# Reading an antibody interface on a ubiquitin-like domain

The starting design is an antibody Fv set against a ubiquitin-like domain-containing protein, possibly just one domain of it.

Target sequence: MAEVYVVRVTVGNNVQKETKDVPSTETLRTTLENANIDYTRGITTLDGSSLKAGDMDKTYAELGITGRTFLLNVVKADNA

Starting design: VH: EVQLVESGGNLVQPGGSLRLSCEVSGFTLSGSMMSWVRQAPGQGLEWLSIIKKKGSTNYAESVKDRFTISRPDSKNTLYLQMNSLRAEDTGTYFCARDSVELGIFPDVWGQGTTVTVSS VL: DIQMTQSPSSLSASVGDRVTITCQASQDVLDFLNWYQQKPGKAPKLLIYGAKTLQTGVSSKFSGSGSGTHFTLTISSLQPEDIATYYCQQGLLQPFSFGGGTKVEIK

Predicted starting complex, target first:
Amino acid sequence: MAEVYVVRVTVGNNVQKETKDVPSTETLRTTLENANIDYTRGITTLDGSSLKAGDMDKTYAELGITGRTFLLNVVKADNA
Amino acid sequence: EVQLVESGGNLVQPGGSLRLSCEVSGFTLSGSMMSWVRQAPGQGLEWLSIIKKKGSTNYAESVKDRFTISRPDSKNTLYLQMNSLRAEDTGTYFCARDSVELGIFPDVWGQGTTVTVSS
Amino acid sequence: DIQMTQSPSSLSASVGDRVTITCQASQDVLDFLNWYQQKPGKAPKLLIYGAKTLQTGVSSKFSGSGSGTHFTLTISSLQPEDIATYYCQQGLLQPFSFGGGTKVEIK
Repeated sequence: MAEVYVVRVTVGNNVQKETKDVPSTETLRTTLENANIDYTRGITTLDGSSLKAGDMDKTYAELGITGRTFLLNVVKADNA
Repeated sequence: EVQLVESGGNLVQPGGSLRLSCEVSGFTLSGSMMSWVRQAPGQGLEWLSIIKKKGSTNYAESVKDRFTISRPDSKNTLYLQMNSLRAEDTGTYFCARDSVELGIFPDVWGQGTTVTVSS
Repeated sequence: DIQMTQSPSSLSASVGDRVTITCQASQDVLDFLNWYQQKPGKAPKLLIYGAKTLQTGVSSKFSGSGSGTHFTLTISSLQPEDIATYYCQQGLLQPFSFGGGTKVEIK
């Protein structure tokens, strides 16, 4: 049984972002949904790295995230 | 006070290996992300590698498969193992603590250690 | 990979001049753009993070602006202690690339 702690996450996309405190038991998907971020487009990243398969449904605790983190869905400017 | 002290820089032959150390004090190593950044003589800065809080790692393409960043749990020391060294690896190597306040960025740097690769 | 292009590559200005350095990213980096000062023989020092937030202990003579792909660093009144090379760096996506640097000298 792991203790719940608070994570300060910056969540958003190229247009908008917000910083909020969430419980370590929240999943990345829930954070994105609560912030109204459409993650079906672009690339979802955690601390600058693309998510691995299945990571969207992991909690911050399962991913070992403590303190501040950023969770962003971003698009490349040009893919000609 | 936060301090990062690199060591292990040396003169090595091409194809050789070298392990750099970065001893930290004033903060918990497991509580921060850590990066290595290098600077060739007279040139700009090049990000090389990061180790995240749970030990996952990422590398710049220029050093992938030759360099390994590590942080053994029993030590307060960050390492960079460099194998198959080339002349273009010559430079000063800095360890840095990363902040995640607004993106990933080195906020505290060591003084650097110099690696020279020549025959 | 995100390319960071700084201009100018070098400049000379007089003591007291206002100096502006620019940084352009090859794709949108939001406001995840940082500025560093590096004096000869020394490690880089963080000046500004998040495009415009001054790092603790850094003189307010430095200021940053911009978002997306175009950013500037301004030195309000250039002094001899500001002789250095200045680097931008994006913190959005690995590899967390640096610009090529702008060398600032006093004429």

H: and L: mark the antibody's heavy and light chains, and residues without a prefix belong to the target. Numbering runs sequentially along each chain. Every structure and effect here is computed, and none is measured.

The heavy chain's CDR-H2 reaches target S49 and the stretch from L63 to T66, while CDR-H3 lies against D47, R68 and F70. On the light chain, CDR-L1 meets N14 and K17, with L:F32 nestled against K17, F70 and L72. CDR-L3 covers T45, G48, S49 and V74.

## H:K52R, H:K54R and L:F32N

The predicted verdict on H:K52R, H:K54R and L:F32N is greatly reduced binding. Beforehand, H:K52 hydrogen bonds to S49, H:K54 rests against L63 and G64, and L:F32 covers a largely hydrophobic patch. Arginine keeps the charge but adds bulk, and asparagine gives up the aromatic ring. The variant has no reliable placement, so its contacts cannot say which change matters.

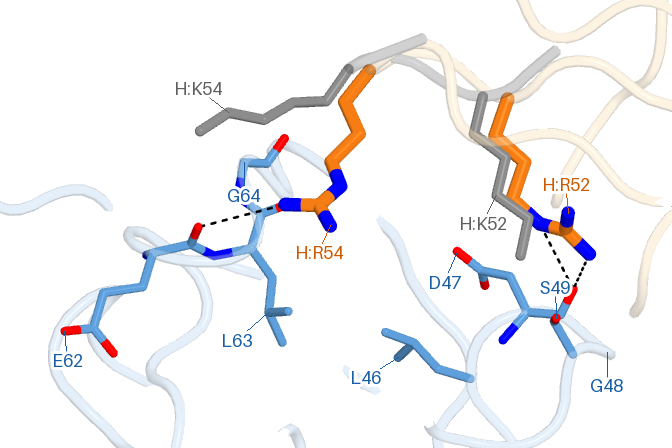
H:K54R and H:K52R near target D47, S49, L63 and G64, with old side chains gray, new ones orange and target residues blue. The close-ups each come from a single predicted structure, whose polar contacts are dashed; some don't hold up in repeat predictions, and the text doesn't count them.

## H:E101D, H:G103D and L:F32Y

With H:E101D, H:G103D and L:F32Y, the modelled hold on the target is much looser. The mutations shorten the side chain that forms a salt bridge with R68, put a charge beside F70 and add a hydroxyl to the L:F32 ring. Polar groups may suit that greasy patch poorly, but the geometry is too uncertain to tell.

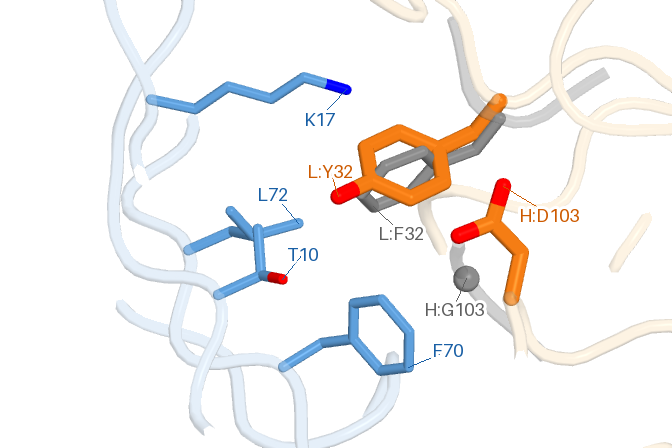
L:F32Y and H:G103D beside target K17, F70 and L72.

## L:L30I and L:Q94E

Should the binder carry L:L30I and L:Q94E, its predicted affinity rises. L:I30 touches N14 as the leucine did. L:E94 keeps the backbone hydrogen bond to G48 and the hydrogen bond to S49, and now nestles against both residues. Nearby, H:N58 lets go of S49, and H:V100 replaces H:I104 against F70.

A closer fit at G48 and S49 may help, though neither mutation is tested alone. Both carry forward into the best design so far.

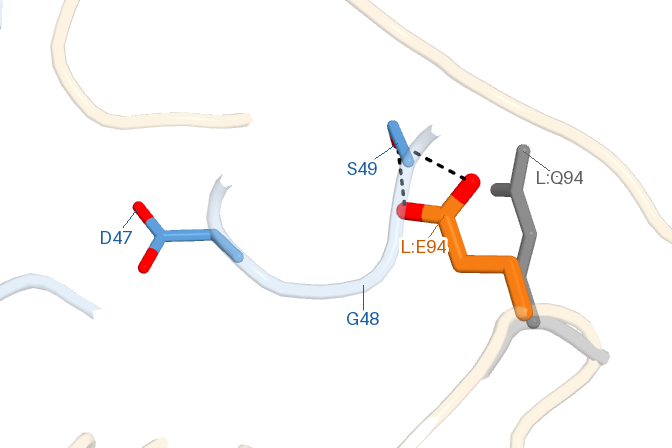
L:Q94E next to target D47, G48 and S49.

## H:I104R and L:F32W

Once H:I104R and L:F32W are in, binding is expected to drop far below the best design so far. H:I104 sits against D47, so arginine looks like a natural partner, while tryptophan enlarges the ring facing K17, F70 and L72. The pair may crowd the interface, but no dependable complex emerges to show it.

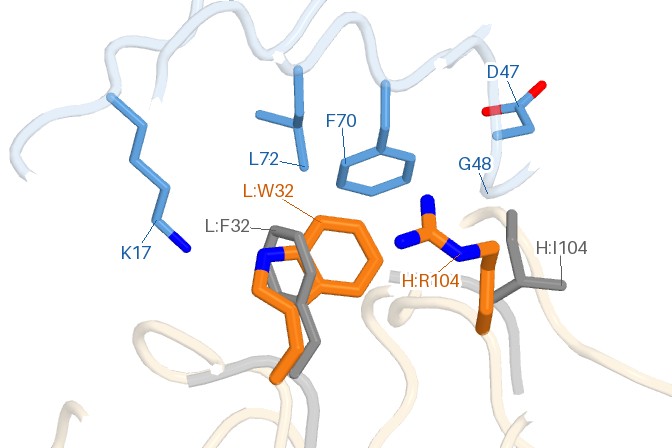
L:F32W and H:I104R among target K17, D47, F70 and L72.

## L:D28N and L:L93F

L:D28N with L:L93F probably makes a worse binder, the prediction says. L:N28 still hydrogen bonds to N14, now through the target's backbone. L:L93 spans T45 and V74, whereas phenylalanine holds only T45. A branched side chain may fit this spot better than a flat ring, and added contacts with F70 and K17 elsewhere do not compensate.

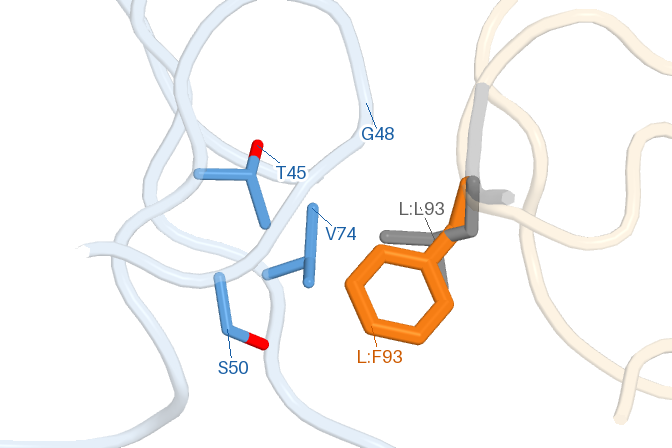
L:L93F near target T45 and V74.

## H:K54S and H:P106M

The computed verdict on H:K54S and H:P106M is improved binding. Serine keeps the lysine's contact with G64, and H:106 has no lasting target contact as either proline or methionine. H:I104 shifts from D47 to F70, and H:E101 loses a backbone hydrogen bond to R68.

The contacts offer no clear explanation, although replacing a proline could reshape CDR-H3. Both mutations join the best design so far.

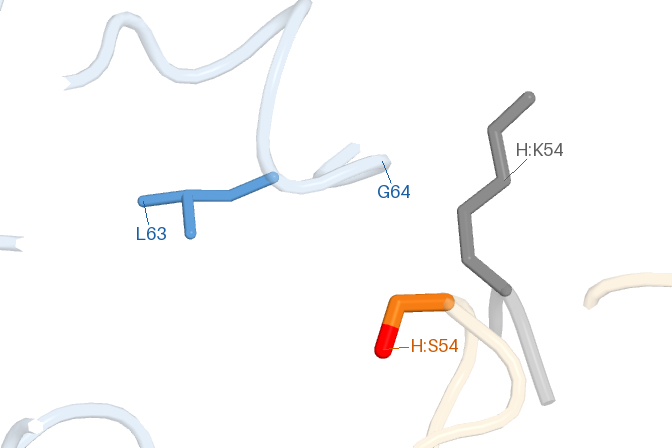
H:K54S beside target L63 and G64.

## H:M33F and L:L92V

H:M33F and L:L92V loosen the binder's predicted grip. Phenylalanine settles against D47, which methionine only grazed. But L:L92 was seated against V74, and the shorter valine merely brushes it and its neighbours. L:F32 also loses F70. Reduced hydrophobic reach at L:92 is a plausible cause.

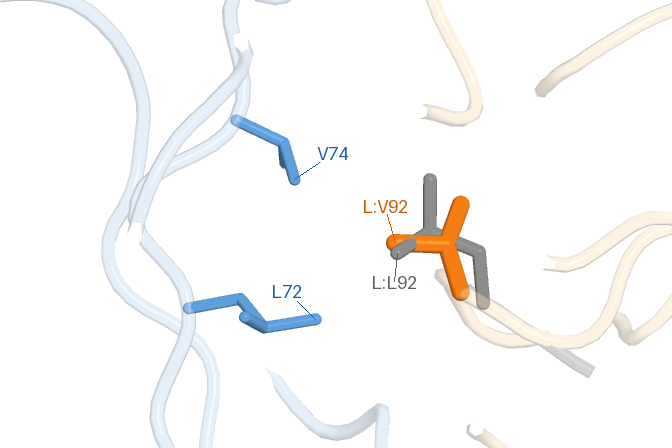
L:L92V facing target L72 and V74.

## H:V100T and L:L92V

If the binder takes H:V100T and L:L92V, its affinity is predicted to fall. Threonine trades valine's packing against R68 for a hydrogen bond to its backbone, and touches F70. L:V92 again falls short of V74, and neighbouring L:L93 loses T45 and V74. Seeing this valine in another weaker variant strengthens the case for leucine.

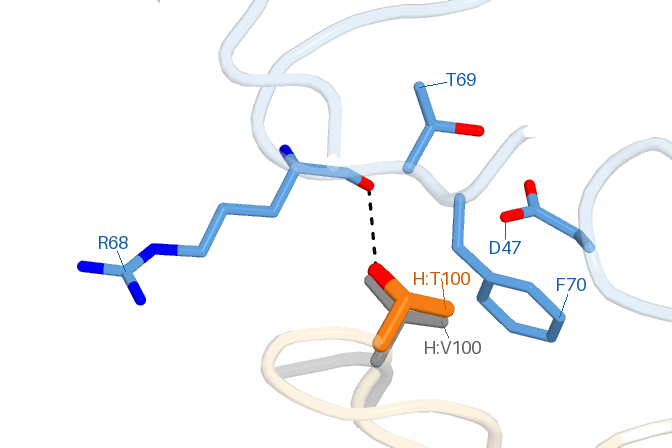
H:V100T near target R68, T69 and F70.

## H:M33F, H:K53D and H:L102E

With H:M33F, H:K53D and H:L102E, binding is expected to increase over the best design so far. H:F33 again meets D47. H:K53 bonded to the backbones of T66 and R68; aspartate instead bonds to both the backbone and side chain of T66 and leans on I65, despite lying near negatively charged D47. H:102, previously without a stable contact, gains a salt bridge to K17.

The added polar pairings plausibly outweigh the repulsion, though the credit cannot be divided. All three mutations carry forward.

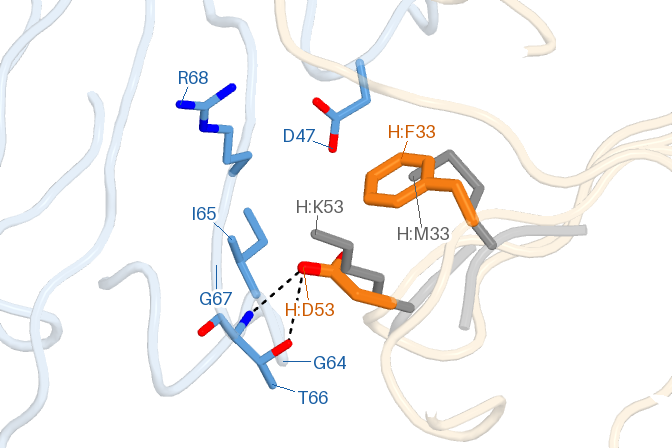
H:K53D and H:M33F with target D47, I65, T66 and R68.

## H:D53L, H:V100Q and L:E94L

The model reads H:D53L, H:V100Q and L:E94L as a probable step down in binding. Leucine at H:53 removes the like-charge pairing with D47, but also the hydrogen bonds to T66. H:Q100 bonds to the R68 backbone and loses T69. L:L94 keeps the backbone bond to G48 but has no polar side chain for S49, and H:K52 releases D47 and S49. The loss of this polar network probably matters.

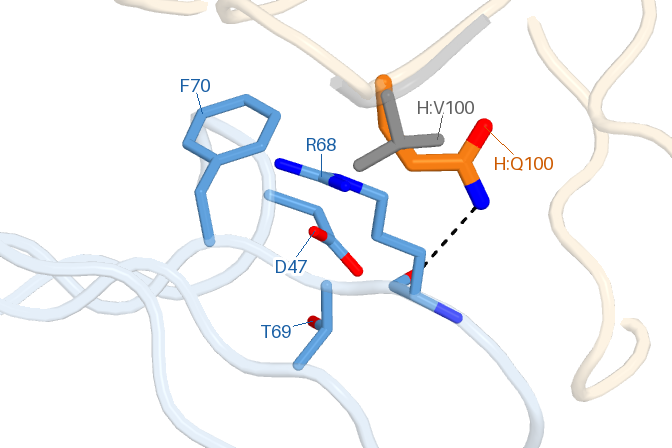
H:V100Q alongside target R68, T69 and F70.

## H:D53S and L:D28Y

For H:D53S and L:D28Y, the predicted verdict is reduced binding. The small serine only skims the region around T66, and tyrosine gives up the hydrogen bond to N14. Both side chains can form hydrogen bonds in principle, but they seem to lack the aspartates' geometry for these sites.

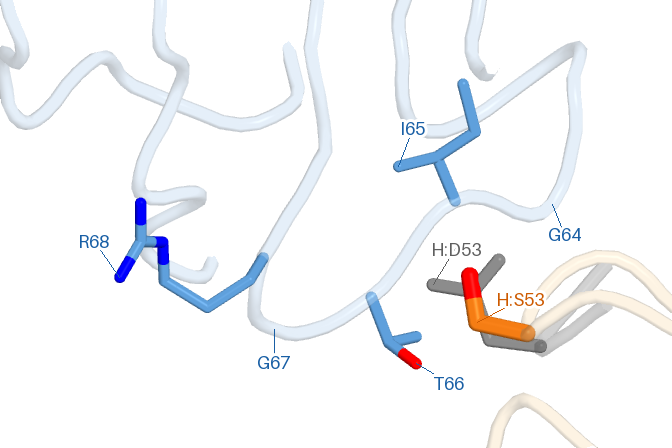
H:D53S by target I65, T66 and R68.

## L:D31Y and L:L92T

L:D31Y and L:L92T leave the computed hold looser. Tyrosine replaces a salt bridge to K17 with a hydrogen bond and packing, and H:E102 loses its bridge to K17 too. Threonine, like valine, makes only glancing contact with V74. Lost charge pairing and lost hydrophobic reach could each contribute.

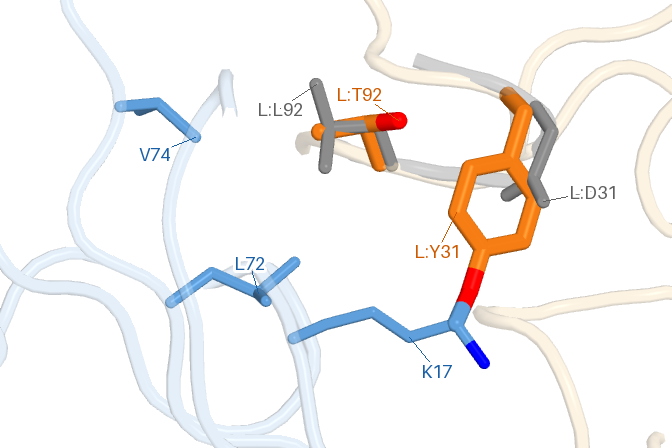
L:L92T and L:D31Y near target K17, L72 and V74.

## H:K52N, L:I30N and L:F32Y

Should the binder carry H:K52N, L:I30N and L:F32Y, its predicted affinity falls sharply. The light chain actually adds contacts: L:N30 bonds to the backbones of N14 and V15, and L:Y32 reaches F70 as well as K17 and L72. However, H:N52 loses the lysine's hold on D47 and S49, and the salt bridge from H:E102 to K17 disappears. Lysine's long, charged reach looks hard to replace, though it is not isolated here.

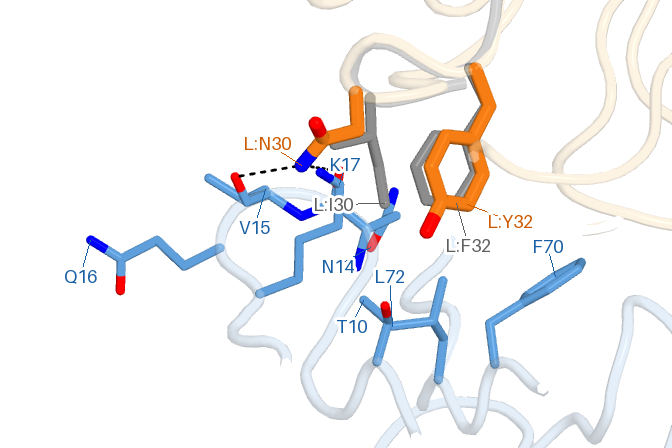
L:I30N and L:F32Y with target N14, V15, K17, F70 and L72.

## H:F33Y, H:E101D and L:F32W

Given H:F33Y, H:E101D and L:F32W, binding is expected to stay about level with the best design so far. H:Y33 adds hydrogen bonds to D47 and the R68 backbone. H:D101 forms a salt bridge with R68, which the glutamate by now only grazes, and L:W32 extends to T10 and F70. Meanwhile H:E102 loses K17 and H:V100 loses T69.

Gains and losses may cancel, and the mutations are not kept. H:E101D and L:F32W each appeared in a much weaker variant earlier, so their effects seem to depend on context.

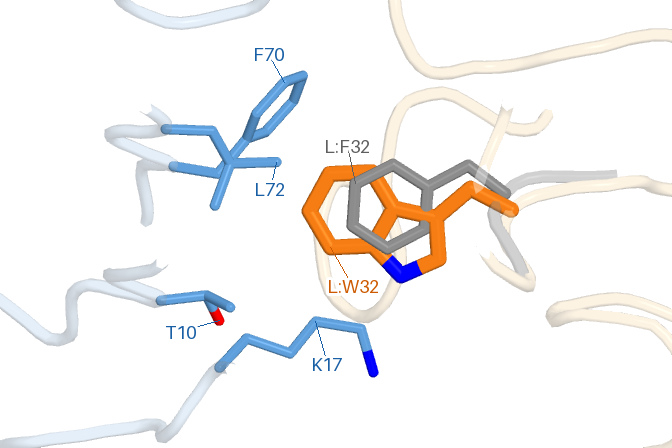
L:F32W against target T10, K17, F70 and L72.

## H:G103R and L:F32Y

The prediction marks H:G103R with L:F32Y as probably a worse binder. Tyrosine again adds contact with F70, but arginine replaces a glycine that barely reached F70 and puts positive charge near K17. Repulsion is a reasonable suspect. Aspartate here also belonged to a weaker variant, so glycine's size may matter, although both variants share L:F32Y.

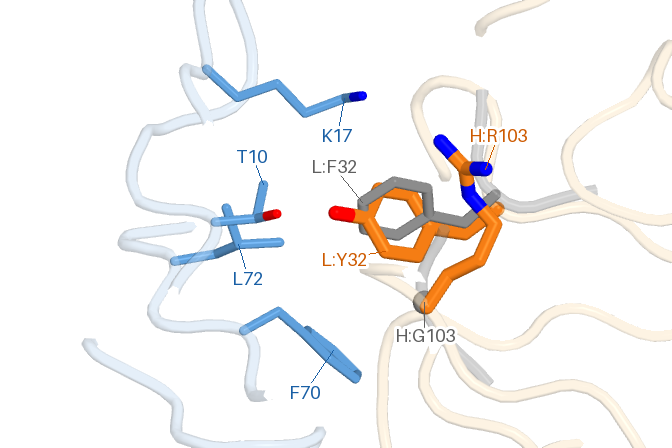
L:F32Y and H:G103R near target K17, F70 and L72.

## The resulting design and what the target favors

The best design overall carries H:M33F, H:K53D, H:K54S, H:L102E, H:P106M, L:L30I and L:Q94E. Its predicted binding is far better than the start's, with a confidently modelled interface.

Final design: VH: EVQLVESGGNLVQPGGSLRLSCEVSGFTLSGSFMSWVRQAPGQGLEWLSIIKDSGSTNYAESVKDRFTISRPDSKNTLYLQMNSLRAEDTGTYFCARDSVEEGIFMDVWGQGTTVTVSS VL: DIQMTQSPSSLSASVGDRVTITCQASQDVIDFLNWYQQKPGKAPKLLIYGAKTLQTGVSSKFSGSGSGTHFTLTISSLQPEDIATYYCQQGLLEPFSFGGGTKVEIK

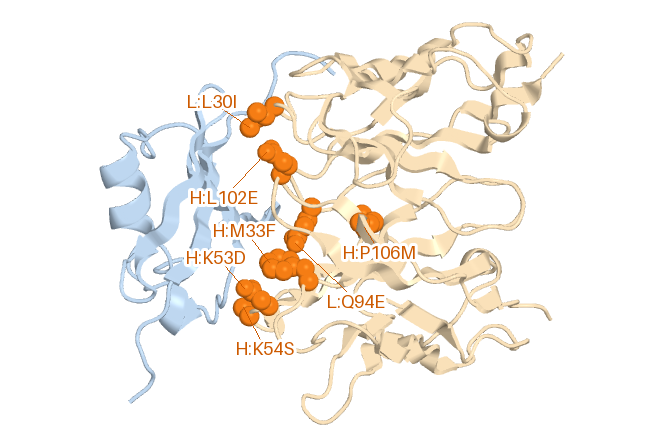
The whole final complex, with the target pale blue, the binder pale orange and side chains that differ from the start as orange spheres.

Since the mutations come in groups, each preference is an inference. The predictions favor a hydrophobic centre: leucines at L:92 and L:93 against V74 and T45, phenylalanine at L:32 against K17 and L72, and H:V100 and H:I104 over F70. Aromatic rings at H:33 and L:96 meet D47 and G48.

Around that centre, they favor well-placed polar groups: lysine at H:52 for D47 and S49, aspartate at H:53 for T66, aspartate at L:28 for N14, and glutamate at L:94 for S49. Target K17 suits acidic partners at L:31 and H:102, and a small serine suffices at H:54.

They disfavor shortening L:92, replacing H:K52, making H:100 polar, stripping away those acidic contacts, or putting charge at H:103 or H:104. Larger rings at L:32 reach more of the target, yet no variant carrying one improves predicted binding.